# Reading an Antibody Interface: Successive Mutations Against Yae1

The target is the N-terminal part of essential protein Yae1 from Methanobrevibacter, possibly a single domain of it.

Target sequence: MHKGDFIQEYIEEKEEIAMQKGKEEGKKEGREEGIKEGEMKGMKKGEKRGIEKGKEEGRKEGEIKGKIDLIKKQLNNEIISVNIAIKELITMNCETKTISQITGLSEKEIQTITN

Starting antibody Fv, each chain numbered sequentially: VH: DVQLQESGPSLVKPSQTLSLTCSVTGDVSKVYSWSWIRKFPGNRLEYMGFVNDEGISGYNPSLKSRISITRDTSKNQYYLDLNSVTTEDTATYYCANSRLEYWGQGTLVTVSA VL: DIVLTQSPATLSVTPGNSVSLSCRASQSVDTELHWYQQKSHESPRLLIKYALLRASGIPSRFSGSGSGTDFTLSINSVETEDFGMYFCQQGYQPPYTFGGGTKLEIK

Backbone model:
Amino acid sequence: MHKGDFIQEYIEEKEEIAMQKGKEEGKKEGREEGIKEGEMKGMKKGEKRGIEKGKEEGRKEGEIKGKIDLIKKQLNNEIISVNIAIKELITMNCETKTISQITGLSEKEIQTITN
Amino acid sequence: DVQLQESGPSLVKPSQTLSLTCSVTGDVSKVYSWSWIRKFPGNRLEYMGFVNDEGISGYNPSLKSRISITRDTSKNQYYLDLNSVTTEDTATYYCANSRLEYWGQGTLVTVSA
Amino acid sequence: DIVLTQSPATLSVTPGNSVSLSCRASQSVDTELHWYQQKSHESPRLLIKYALLRASGIPSRFSGSGSGTDFTLSINSVETEDFGMYFCQQGYQPPYTFGGGTKLEIK
């Protein structure tokens, strides 16, 4: 097994772990929301919905941060190109300033190569 | 600014291991991978591989199990080992940063009996 | 491996005239195509990065264009210090590869 094979296996393992973690958290959140809603319908509590909404927003923010960190690592390990990294970050609605920090290109340079 | 300097033998016999060192000075505070490139007689350039800040290496499949690129972060040094060389490995060897922006001066290695 | 084909192999030009050097990739490399100059007994010097962007310190007479598979390096009003070898390089997919080069020489 070449060292290049280890790099590919490492990256694939990291990507699989991140994907499974997000999938598992999504399943858990959906189940918990359904159970809470069903149990509390007759009580009229302040807001189980407010608690569940805050929890869902925190989960989404964690997923976005995790994807950005993965992209940074893949870029630094030469797994993906700068163009791929930029496309992924744009798809995630990252600000150009953030893309600039991750890629090391100026905002003008990013604009030029993405036209 | 980053400066790179290759060092090692200029003559290696067939079947031996070619070993080169890249010494790096200047501001290396940014995250970098470091690469080796060689230029054959006749102006053909070949990307050989890299090693990154985590010690992960990646190699050109054309060199398969003959190549090893390693690092010593305490010395800012990066190493190329190419095993079982033949005369076809005669080339000028360069080290560079991963984006190939900074290059060493190059060192000619001749493989000859 | 992505093959980069440069043409012409040799380009003779009188100083003051303009030239264009071609690099064609065997598959799309988006804009991850870079251009290098190498003069005799010197290391490669990065001229154009990401197809379009001049590297630091490169004169404005050098410019790059293209994306995907067809790329051009243009030198407006060639100067005597511009003679030498020019290489394109793709950074899109490992293993990274170089073109065979274009030699720019005095006519």
């Amino acid at each position: 097994m070449h060292k290049g094979d280890f790099i590919q296996e490492y990256i694939e393992e990291k990507e699989e772990i991140a994907m499974q973690k997000g999938k598992e958290e999504g399943k858990k959140e959906g189940r918990e929301e359904g159970i809470k809603e069903g149990e509390m319908k007759g009580m009229k509590k302040g807001e189980k919905r407010g608690i569940e909404k805050g929890k869902e927003e925190g989960r989404k923010e964690g997923e976005i941060k995790g994807k950005i960190d993965l992209i940074k690592k893949q870029l630094n390990n030469e797994i993906i190109s700068v163009n791929i990294a930029i496309k992924e970050l744009i798809t995630m609605n990252c600000e150009t300033k953030t893309i600039s920090q991750i890629t090391g290109l100026s905002e003008k340079e990013i604009q030029t190569i993405t036209n | 600014d980053v400066q790179l300097q290759e060092s090692g033998p200029s003559l290696v016999k067939p079947s031996q291991t070619l070993s080169l060192t890249c010494s790096v000075t200047g501001d290396v505070s940014k995250v970098y991978s470091w690469s080796w490139i060689r230029k054959f007689p006749g102006n053909r350039l070949e990307y050989m591989g890299f090693v990154n800040d985590e010690g992960i290496s990646g190699y050109n499949p054309s060199l398969k199990s003959r190549i090893s690129i390693t690092r010593d972060t305490s010395k800012n040094q990066y190493y190329l080992d190419l095993n079982s060389v033949t005369t076809e490995d005669t080339a000028t060897y360069y080290c560079a940063n991963s984006r190939l922006e900074y290059w060493g001066q190059g060192t000619l290695v001749t493989v000859s009996a | 491996d992505i093959v980069l084909t440069q043409s012409p192999a040799t380009l003779s030009v009188t100083p003051g005239n303009s030239v264009s050097l071609s690099c064609r990739a065997s598959q799309s490399v988006d804009t991850e195509l870079h251009w290098y100059q190498q003069k005799s007994h010197e290391s490669p010097r990065l001229l154009i990065k990401y197809a379009l962007l001049r590297a630091s310190g490169i004169p404005s007479r050098f410019s790059g264009s293209g994306s995907g598979t067809d790329f051009t390096l243009s030198i407006n009003s060639v100067e005597t210090e511009d003679f030498g070898m020019y290489f394109c390089q793709q950074g899109y997919q490992p293993p990274y590869t170089f073109g065979g080069g274009t030699k720019l020489e005095i006519k």

Every structure and every binding outcome below is computed; no laboratory measurement of affinity supports any of them.

1. One would expect the variant with glutamate in place of VL Tyr96, compared with the baseline (here the starting design), to bind the target more weakly. The mutation sits in CDR-L3 and exchanges a large aromatic side chain for a smaller, negatively charged one. Neither the baseline nor the variant has a reliably modelled placement on the target, so no contact can be compared and the cause stays open. Tyr96 is kept, and the baseline is unchanged.

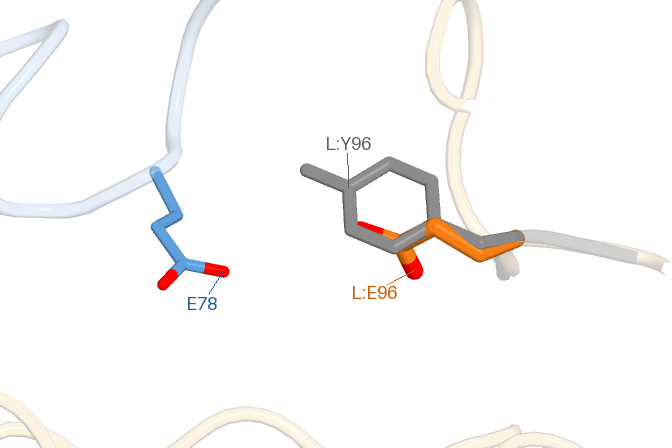
Glutamate in place of VL Tyr96, with the old side chain in gray, the new one in orange and target residue Glu78 in blue. Throughout, dashed lines are the polar contacts of just the one model drawn; only those that persist from model to model count as bonds in the text.

2. The binder bearing valine in place of VH Ile56 and asparagine in place of VL Tyr96 is predicted to engage the target more tightly than the baseline does. Val56, in CDR-H2, now grazes target Asn77, while Asn96, in CDR-L3, lightly touches target Glu78. The baseline offers no dependable contacts for comparison. One inference is that a neutral amide sits more easily beside Glu78 than the acid of the previous design would. The two mutations arrive together, so neither can claim the gain. Both are carried into the new baseline.

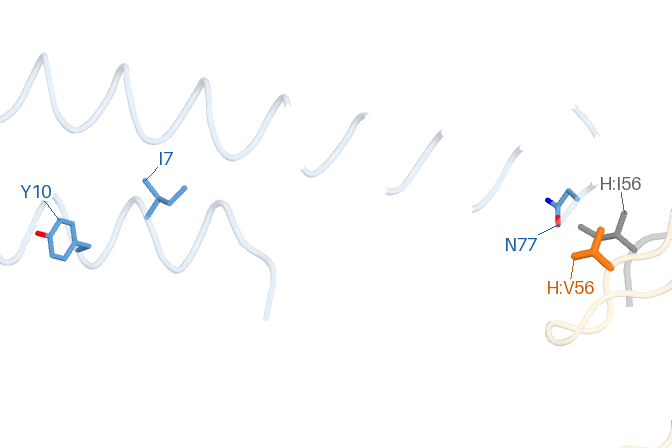
Valine in place of VH Ile56, shown with target residues Ile7, Tyr10 and Asn77.

3. All told, the variant with phenylalanine in place of VH Leu100 is predicted to bind the target more strongly. Residue 100 lies in CDR-H3, and neither the leucine nor the phenylalanine makes a steady contact with the target. The one recorded change is a loss elsewhere: the backbone of VL Thr31 gives up its hydrogen bond to target Asn83. The contacts therefore do not explain the improvement, although the mutation was made alone and the predicted gain belongs to it. Phe100 joins the baseline.

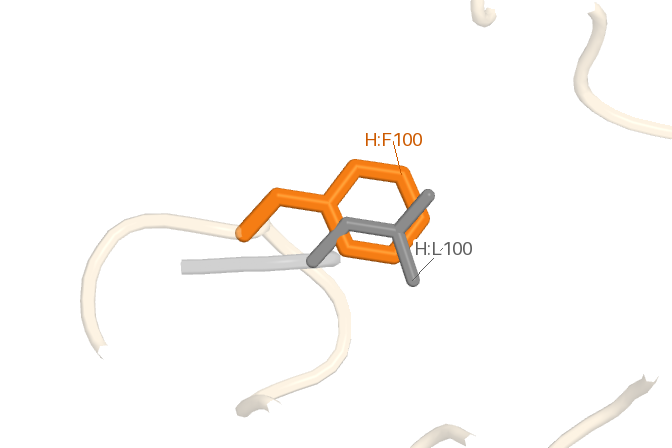
Phenylalanine in place of VH Leu100, with no target residue close enough to be drawn.

4. One would expect the variant with tyrosine in place of VH Glu54 and arginine in place of VL Tyr92, compared with the baseline, to bind the target far more weakly. In CDR-H2, Glu54 makes no steady contact, whereas Tyr54 lies against target Asn76. In CDR-L3, Tyr92 packs against target Asn83 and Ile84, and Arg92 keeps only Ile84. VL Thr31 regains its backbone hydrogen bond to Asn83, but VL Asp30 no longer packs there. A plausible reason for the drop is the loss of Glu54's negative charge against a lysine-rich target, though the paired mutations cannot be separated. Neither is kept.

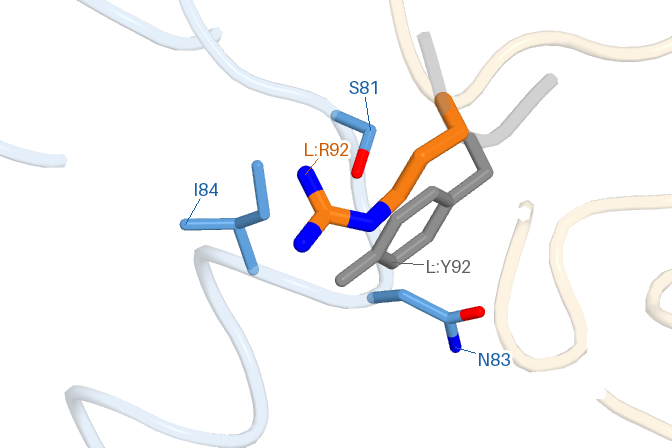
Arginine in place of VL Tyr92, shown with target residues Ser81, Asn83 and Ile84.

5. The binder bearing proline in place of VH Tyr32 and isoleucine in place of VL Leu52 is predicted to engage the target more tightly than the baseline does. In CDR-H1, Tyr32 hydrogen-bonds to target Asn76 and packs against it; Pro32 only grazes that residue. In CDR-L2, Ile52 rests on target Thr112 just as Leu52 did. On contacts alone the pair looks like a small loss, so the predicted gain goes unexplained and cannot be divided between them. Both mutations enter the baseline.

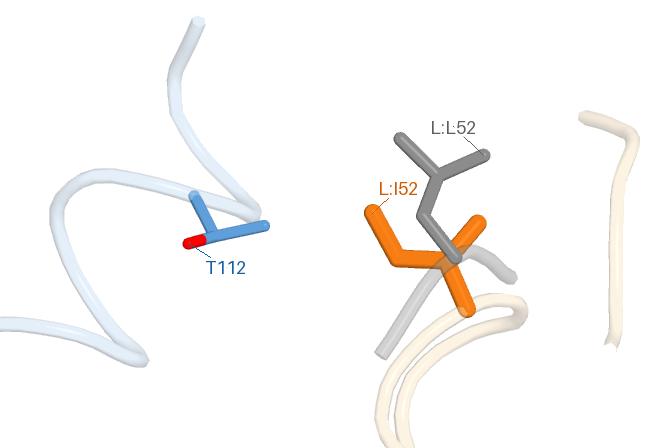
Isoleucine in place of VL Leu52, shown with target residue Thr112.

6. All told, the variant with isoleucine in place of VH Val31, isoleucine in place of VL Thr31, aspartate in place of VL Glu32 and arginine in place of VL Tyr92 is predicted to bind the target more strongly. VH residue 31, in CDR-H1, makes no steady contact before or after. In CDR-L1, Thr31 gives up its side-chain and backbone hydrogen bonds to target Asn83, and Ile31 packs against Asn83 and Ile113 instead. Glu32 had a wide network over target Ser81, Val82 and Asn83; the shorter Asp32 keeps a hydrogen bond to Ser81 and packing on Asn83. Arg92, in CDR-L3, retains Ile84 but not Asn83. Elsewhere, VH Ser98 gains a hydrogen bond to target Glu78, and VL Asp30 exchanges packing on Asn83 for a hydrogen bond to it. Burying greasy Ile31 against Ile113 may help, but four mutations share the result. All four are carried forward.

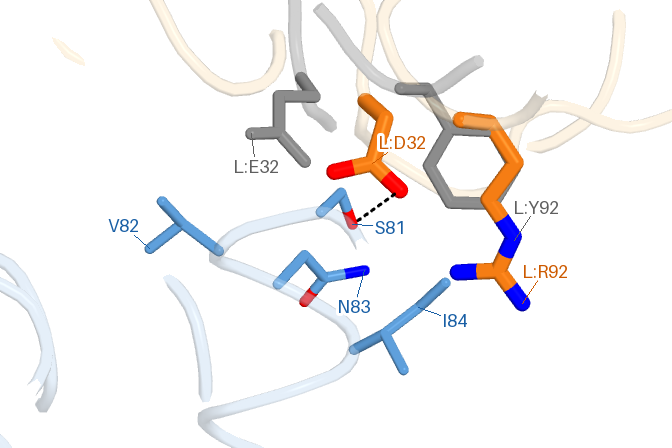
Aspartate in place of VL Glu32 and arginine in place of VL Tyr92, shown with target residues Ser81, Val82, Asn83 and Ile84.

7. One would expect the variant with tryptophan in place of VH Phe50, isoleucine in place of VH Val56, leucine in place of VH Tyr59 and threonine in place of VL Asp32, compared with the baseline, to bind the target far more weakly. In CDR-H2, Trp50 keeps Phe50's packing on target Asn77 and Glu78 and adds a hydrogen bond to Glu78. Ile56 leaves Asn77 to brush target Tyr10 and Lys14, and residue 59 makes no steady contact in either form. In CDR-L1, Thr32 loses Asp32's hydrogen bond to target Ser81. The whole pose shifts: VH Asn52 and Asp53 lose their hydrogen bonds to target Asn76, and only VH Pro32 gains packing there. The bulk of tryptophan may help to displace the loop, but the four mutations are not separated. None is kept.

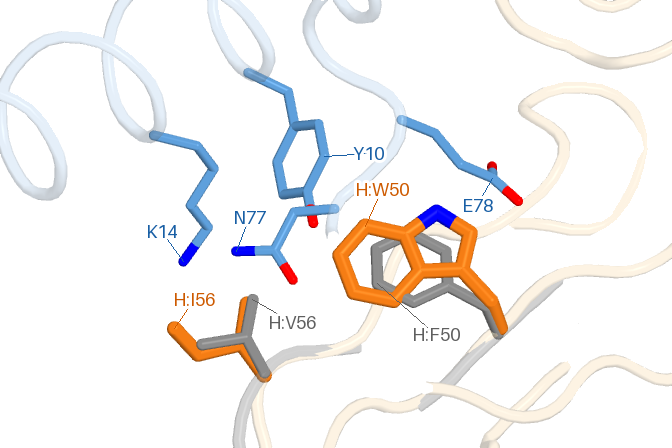
Tryptophan in place of VH Phe50 and isoleucine in place of VH Val56, shown with target residues Tyr10, Lys14, Asn77 and Glu78.

8. The binder bearing threonine in place of VH Ser98 and leucine in place of VL Pro94 is predicted to engage the target about as tightly as the baseline does. In CDR-H3, Ser98 hydrogen-bonds to target Glu78, while Thr98 packs against it. In CDR-L3, Pro94 only grazes Glu78, and Leu94 packs on it. VH Tyr59 also reaches target Lys3, and VL Asp32 gains a hydrogen bond to Asn83, but VH Tyr47 loses its hydrogen bond to Glu78 and VL Tyr50 its packing on Ile113. Gains and losses plausibly cancel. The baseline stays as it was.

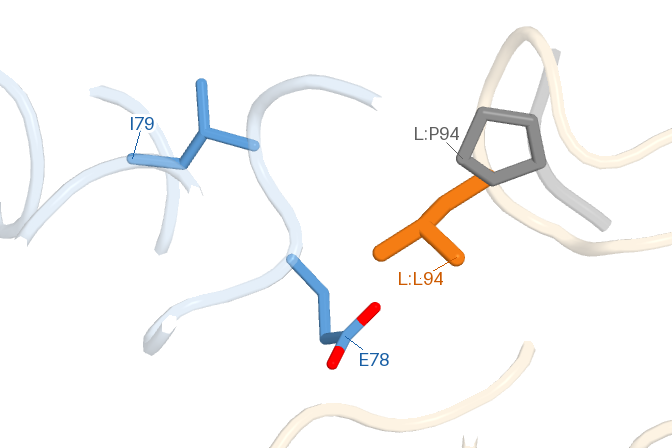
Leucine in place of VL Pro94, shown with target residues Glu78 and Ile79.

9. All told, the variant with threonine in place of VH Ser98 is predicted to bind the target about as strongly as the baseline. This is half of the previous design, tested alone. Thr98 keeps the hydrogen bond to target Glu78 and also packs against it. The likely reason for so little change is that threonine retains serine's hydroxyl and adds only a methyl group. Ser98 remains in the baseline.

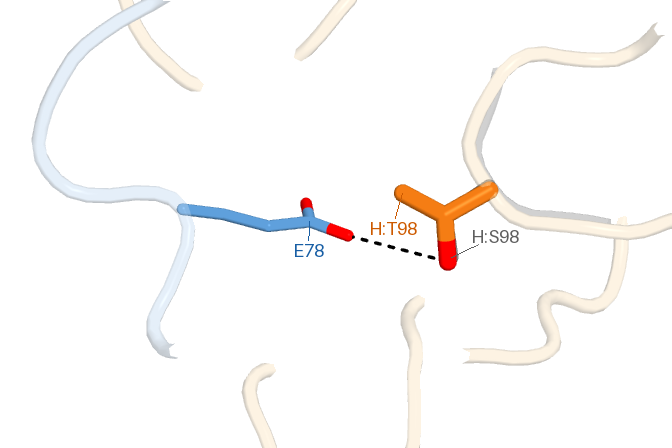
Threonine in place of VH Ser98, shown with target residue Glu78.

10. One would expect the variant with asparagine in place of VH Asp53 and leucine in place of VL Pro94, compared with the baseline, to bind the target about as tightly. In CDR-H2, Asn53 keeps Asp53's hydrogen bond to target Asn76, which suggests that polarity matters more than charge at this contact. In CDR-L3, Leu94 again packs on target Glu78. VL Asp32 gains a hydrogen bond to Asn83, while VH Tyr47 and Ser98 lose theirs to Glu78. Neither mutation is adopted.

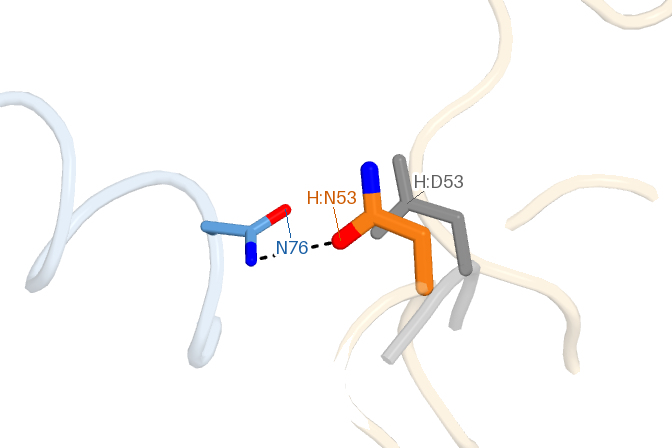
Asparagine in place of VH Asp53, shown with target residue Asn76.

11. The binder bearing tryptophan in place of VH Phe50 and histidine in place of VH Asn52 is predicted to engage the target far less tightly than the baseline does. Both residues lie in CDR-H2. Trp50 keeps the packing on target Asn77 and Glu78. Asn52 has side-chain hydrogen bonds to the backbone of target Asn76 and to Asn77; His52 merely packs on Asn76. Further losses are the hydrogen bonds of VH Tyr47 to Glu78 and VH Asp53 to Asn76, and the salt bridge between VH Glu54 and target Lys73. VL Tyr50 gains packing on Asn83. Two larger rings may disturb this polar loop, though their shares are unknown. Phe50 and Asn52 stay.

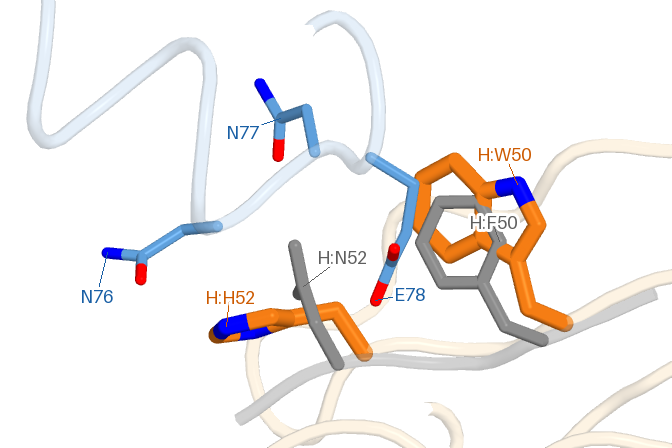
Tryptophan in place of VH Phe50 and histidine in place of VH Asn52, shown with target residues Asn76, Asn77 and Glu78.

12. All told, the variant with glycine in place of VH Ser33, aspartate in place of VH Glu54, threonine in place of VH Ser98 and leucine in place of VL Pro94 is predicted to bind the target about as strongly as the baseline. In CDR-H1, Gly33 cannot replace Ser33's side-chain hydrogen bond to target Glu78. In CDR-H2, Asp54 exchanges the salt bridge with target Lys73 for a hydrogen bond to Asn76. Thr98 and Leu94 both pack on Glu78. VL Asp32 gains a hydrogen bond to Asn83, while VH Tyr47 loses one to Glu78 and VL Tyr50 loses packing on Ile113. Keeping an acid at position 54 may soften the change. The baseline is unaltered.

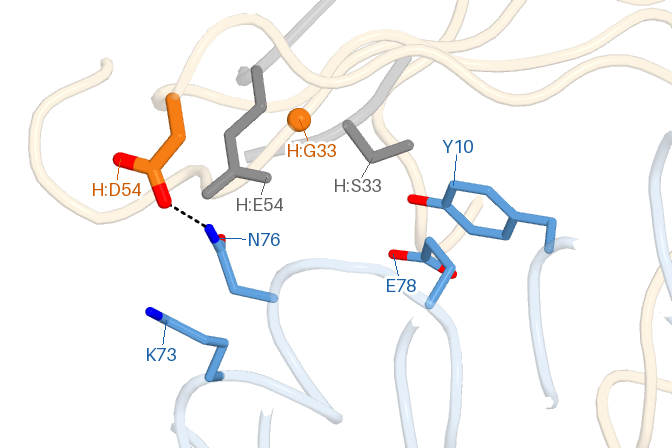
Aspartate in place of VH Glu54 and glycine in place of VH Ser33, shown with target residues Tyr10, Lys73, Asn76 and Glu78.

13. One would expect the variant with tyrosine in place of VH Glu54 and methionine in place of VL Leu53, compared with the baseline, to bind the target more weakly. In CDR-H2, Tyr54 packs on target Asn76 but has no charge with which to hold Lys73. In CDR-L2, Met53 preserves Leu53's packing on target Glu109, Thr112 and Ile113. VH Val56 gains packing on Asn77, whereas VH Asp53 loses its hydrogen bond to Asn76, VL Tyr50 its packing on Leu105, and VL Ile52 its packing on Ile113. The missing salt bridge is a likely contributor, but the mutations are paired. Neither is kept.

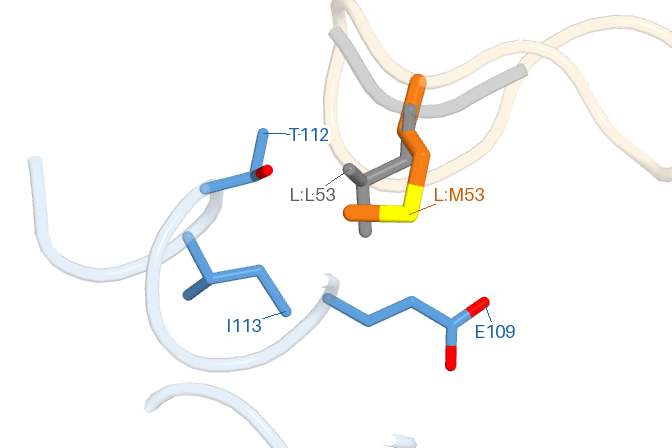
Methionine in place of VL Leu53, shown with target residues Glu109, Thr112 and Ile113.

14. The binder bearing histidine in place of VH Phe50 and tyrosine in place of VL Asp30 is predicted to engage the target far less tightly than the baseline does. In CDR-H2, His50 gains hydrogen bonds to target Asn77 and Glu78 but loses Phe50's packing on Asn77. In CDR-L1, Asp30 has a hydrogen bond to target Asn83 and a salt bridge with Lys87; Tyr30 barely reaches Asn83. VH Tyr47's hydrogen bond to Glu78, VH Glu54's salt bridge with Lys73 and VL Asp32's packing on Asn83 also disappear. Losing acids that face lysines plausibly outweighs the new hydrogen bonds. Phe50 and Asp30 remain.

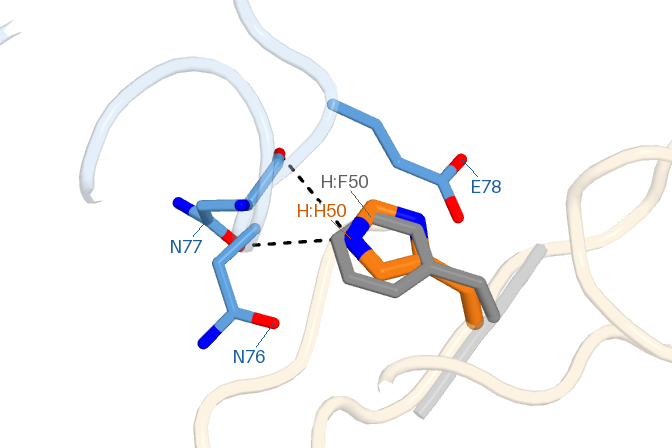
Histidine in place of VH Phe50, shown with target residues Asn76, Asn77 and Glu78.

15. All told, the variant with serine in place of VH Asn52, glutamate in place of VH Tyr59, valine in place of VH Ser98 and arginine in place of VL Ile52 is predicted to bind the target far more weakly. In CDR-H2, Ser52 keeps a hydrogen bond to target Asn77 but loses Asn52's contacts with Asn76; residue 59 has no steady contact in either form. In CDR-H3, Val98 packs on target Glu78 without a hydrogen bond. In CDR-L2, Arg52 bonds to the backbone of Thr112 but no longer packs on Ile113. The pose shifts, bringing VH Pro32, Ser33 and Glu54 new contacts while VH Tyr47 and Asp53 lose hydrogen bonds. Placing a charge where a greasy side chain met Ile113 may contribute, but blame cannot be divided. All four mutations are dropped.

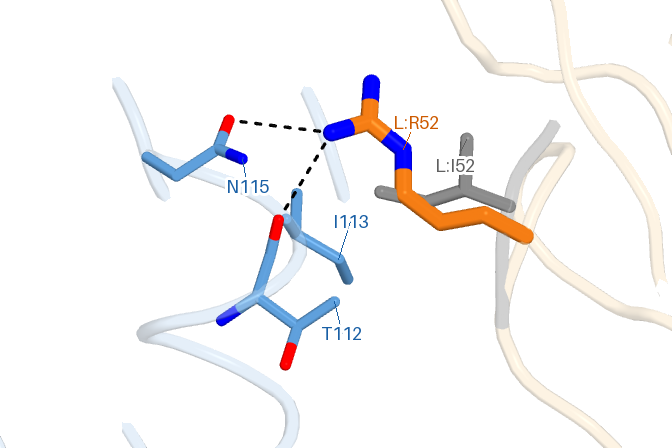
Arginine in place of VL Ile52, shown with target residues Thr112, Ile113 and Asn115.

16. One would expect the variant with leucine in place of VH Asn52 and threonine in place of VL Lys49, compared with the baseline, to bind the target far more weakly. In the baseline, Asn52 hydrogen-bonds to Asn77 and the backbone of Asn76, and Lys49, a framework residue beside CDR-L2, forms a salt bridge with target Glu109. The variant has no dependable modelled placement, so its own contacts cannot be read. Leucine cannot form those side-chain hydrogen bonds, and threonine carries no charge to pair with Glu109, which may explain the fall. Neither mutation is kept.

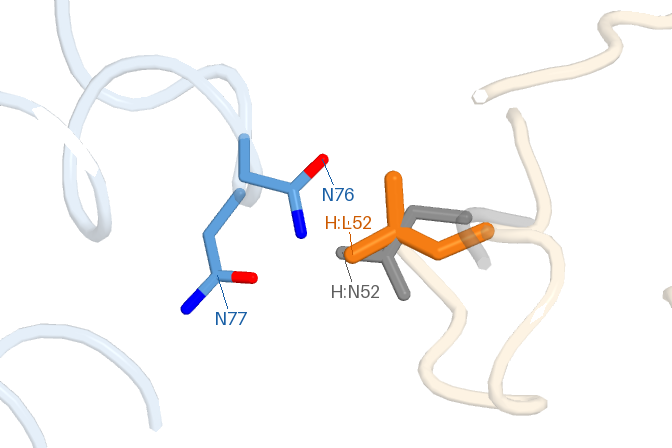
Leucine in place of VH Asn52, shown with target residues Asn76 and Asn77.

The best design overall is therefore the baseline set by design 6, predicted to bind far more strongly than the starting Fv: VH: DVQLQESGPSLVKPSQTLSLTCSVTGDVSKIPSWSWIRKFPGNRLEYMGFVNDEGVSGYNPSLKSRISITRDTSKNQYYLDLNSVTTEDTATYYCANSRFEYWGQGTLVTVSA VL: DIVLTQSPATLSVTPGNSVSLSCRASQSVDIDLHWYQQKSHESPRLLIKYAILRASGIPSRFSGSGSGTDFTLSINSVETEDFGMYFCQQGRQPPNTFGGGTKLEIK

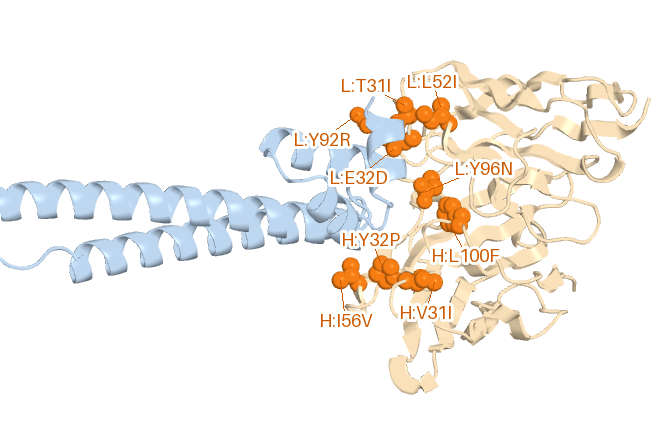
The whole final complex, with the target in pale blue, the binder in pale orange and the side chains that differ from the start as orange spheres.

What does this target want from a binder? The predictions favor a polar, partly acidic VH surface. Asn52 is its center, bonding to target Asn76 and Asn77; histidine, serine and leucine there all appear in far weaker designs, though never alone. Phe50 packs on Asn77 and Glu78, and neither tryptophan nor histidine substitutes well in the combinations tried. Position 54 favors an acid near Lys73: aspartate is tolerated within a group, while tyrosine appears in two weaker pairs. Position 53 needs a polar side chain, and asparagine seems to serve as well as aspartate. At position 98, serine and threonine are interchangeable.

The VL side favors charges matched to the target, with Asp30 facing Lys87 and Lys49 facing Glu109, beside a greasy patch. There Ile31, Tyr50, Ile52 and Leu53 cover parts of Val82, Leu105, Thr112 and Ile113. Asp32 adds a hydrogen bond to Ser81. Arg92 is less certain, since it appears in one stronger and one far weaker combination.

The predictions advise against removing charges that pair with the target, placing a charge in the greasy VL patch, or changing the size of Phe50. They also counsel humility: Phe100 helps without touching the target, and several new contacts accompany weaker predicted binding. Counting contacts is no substitute for testing a mutation alone.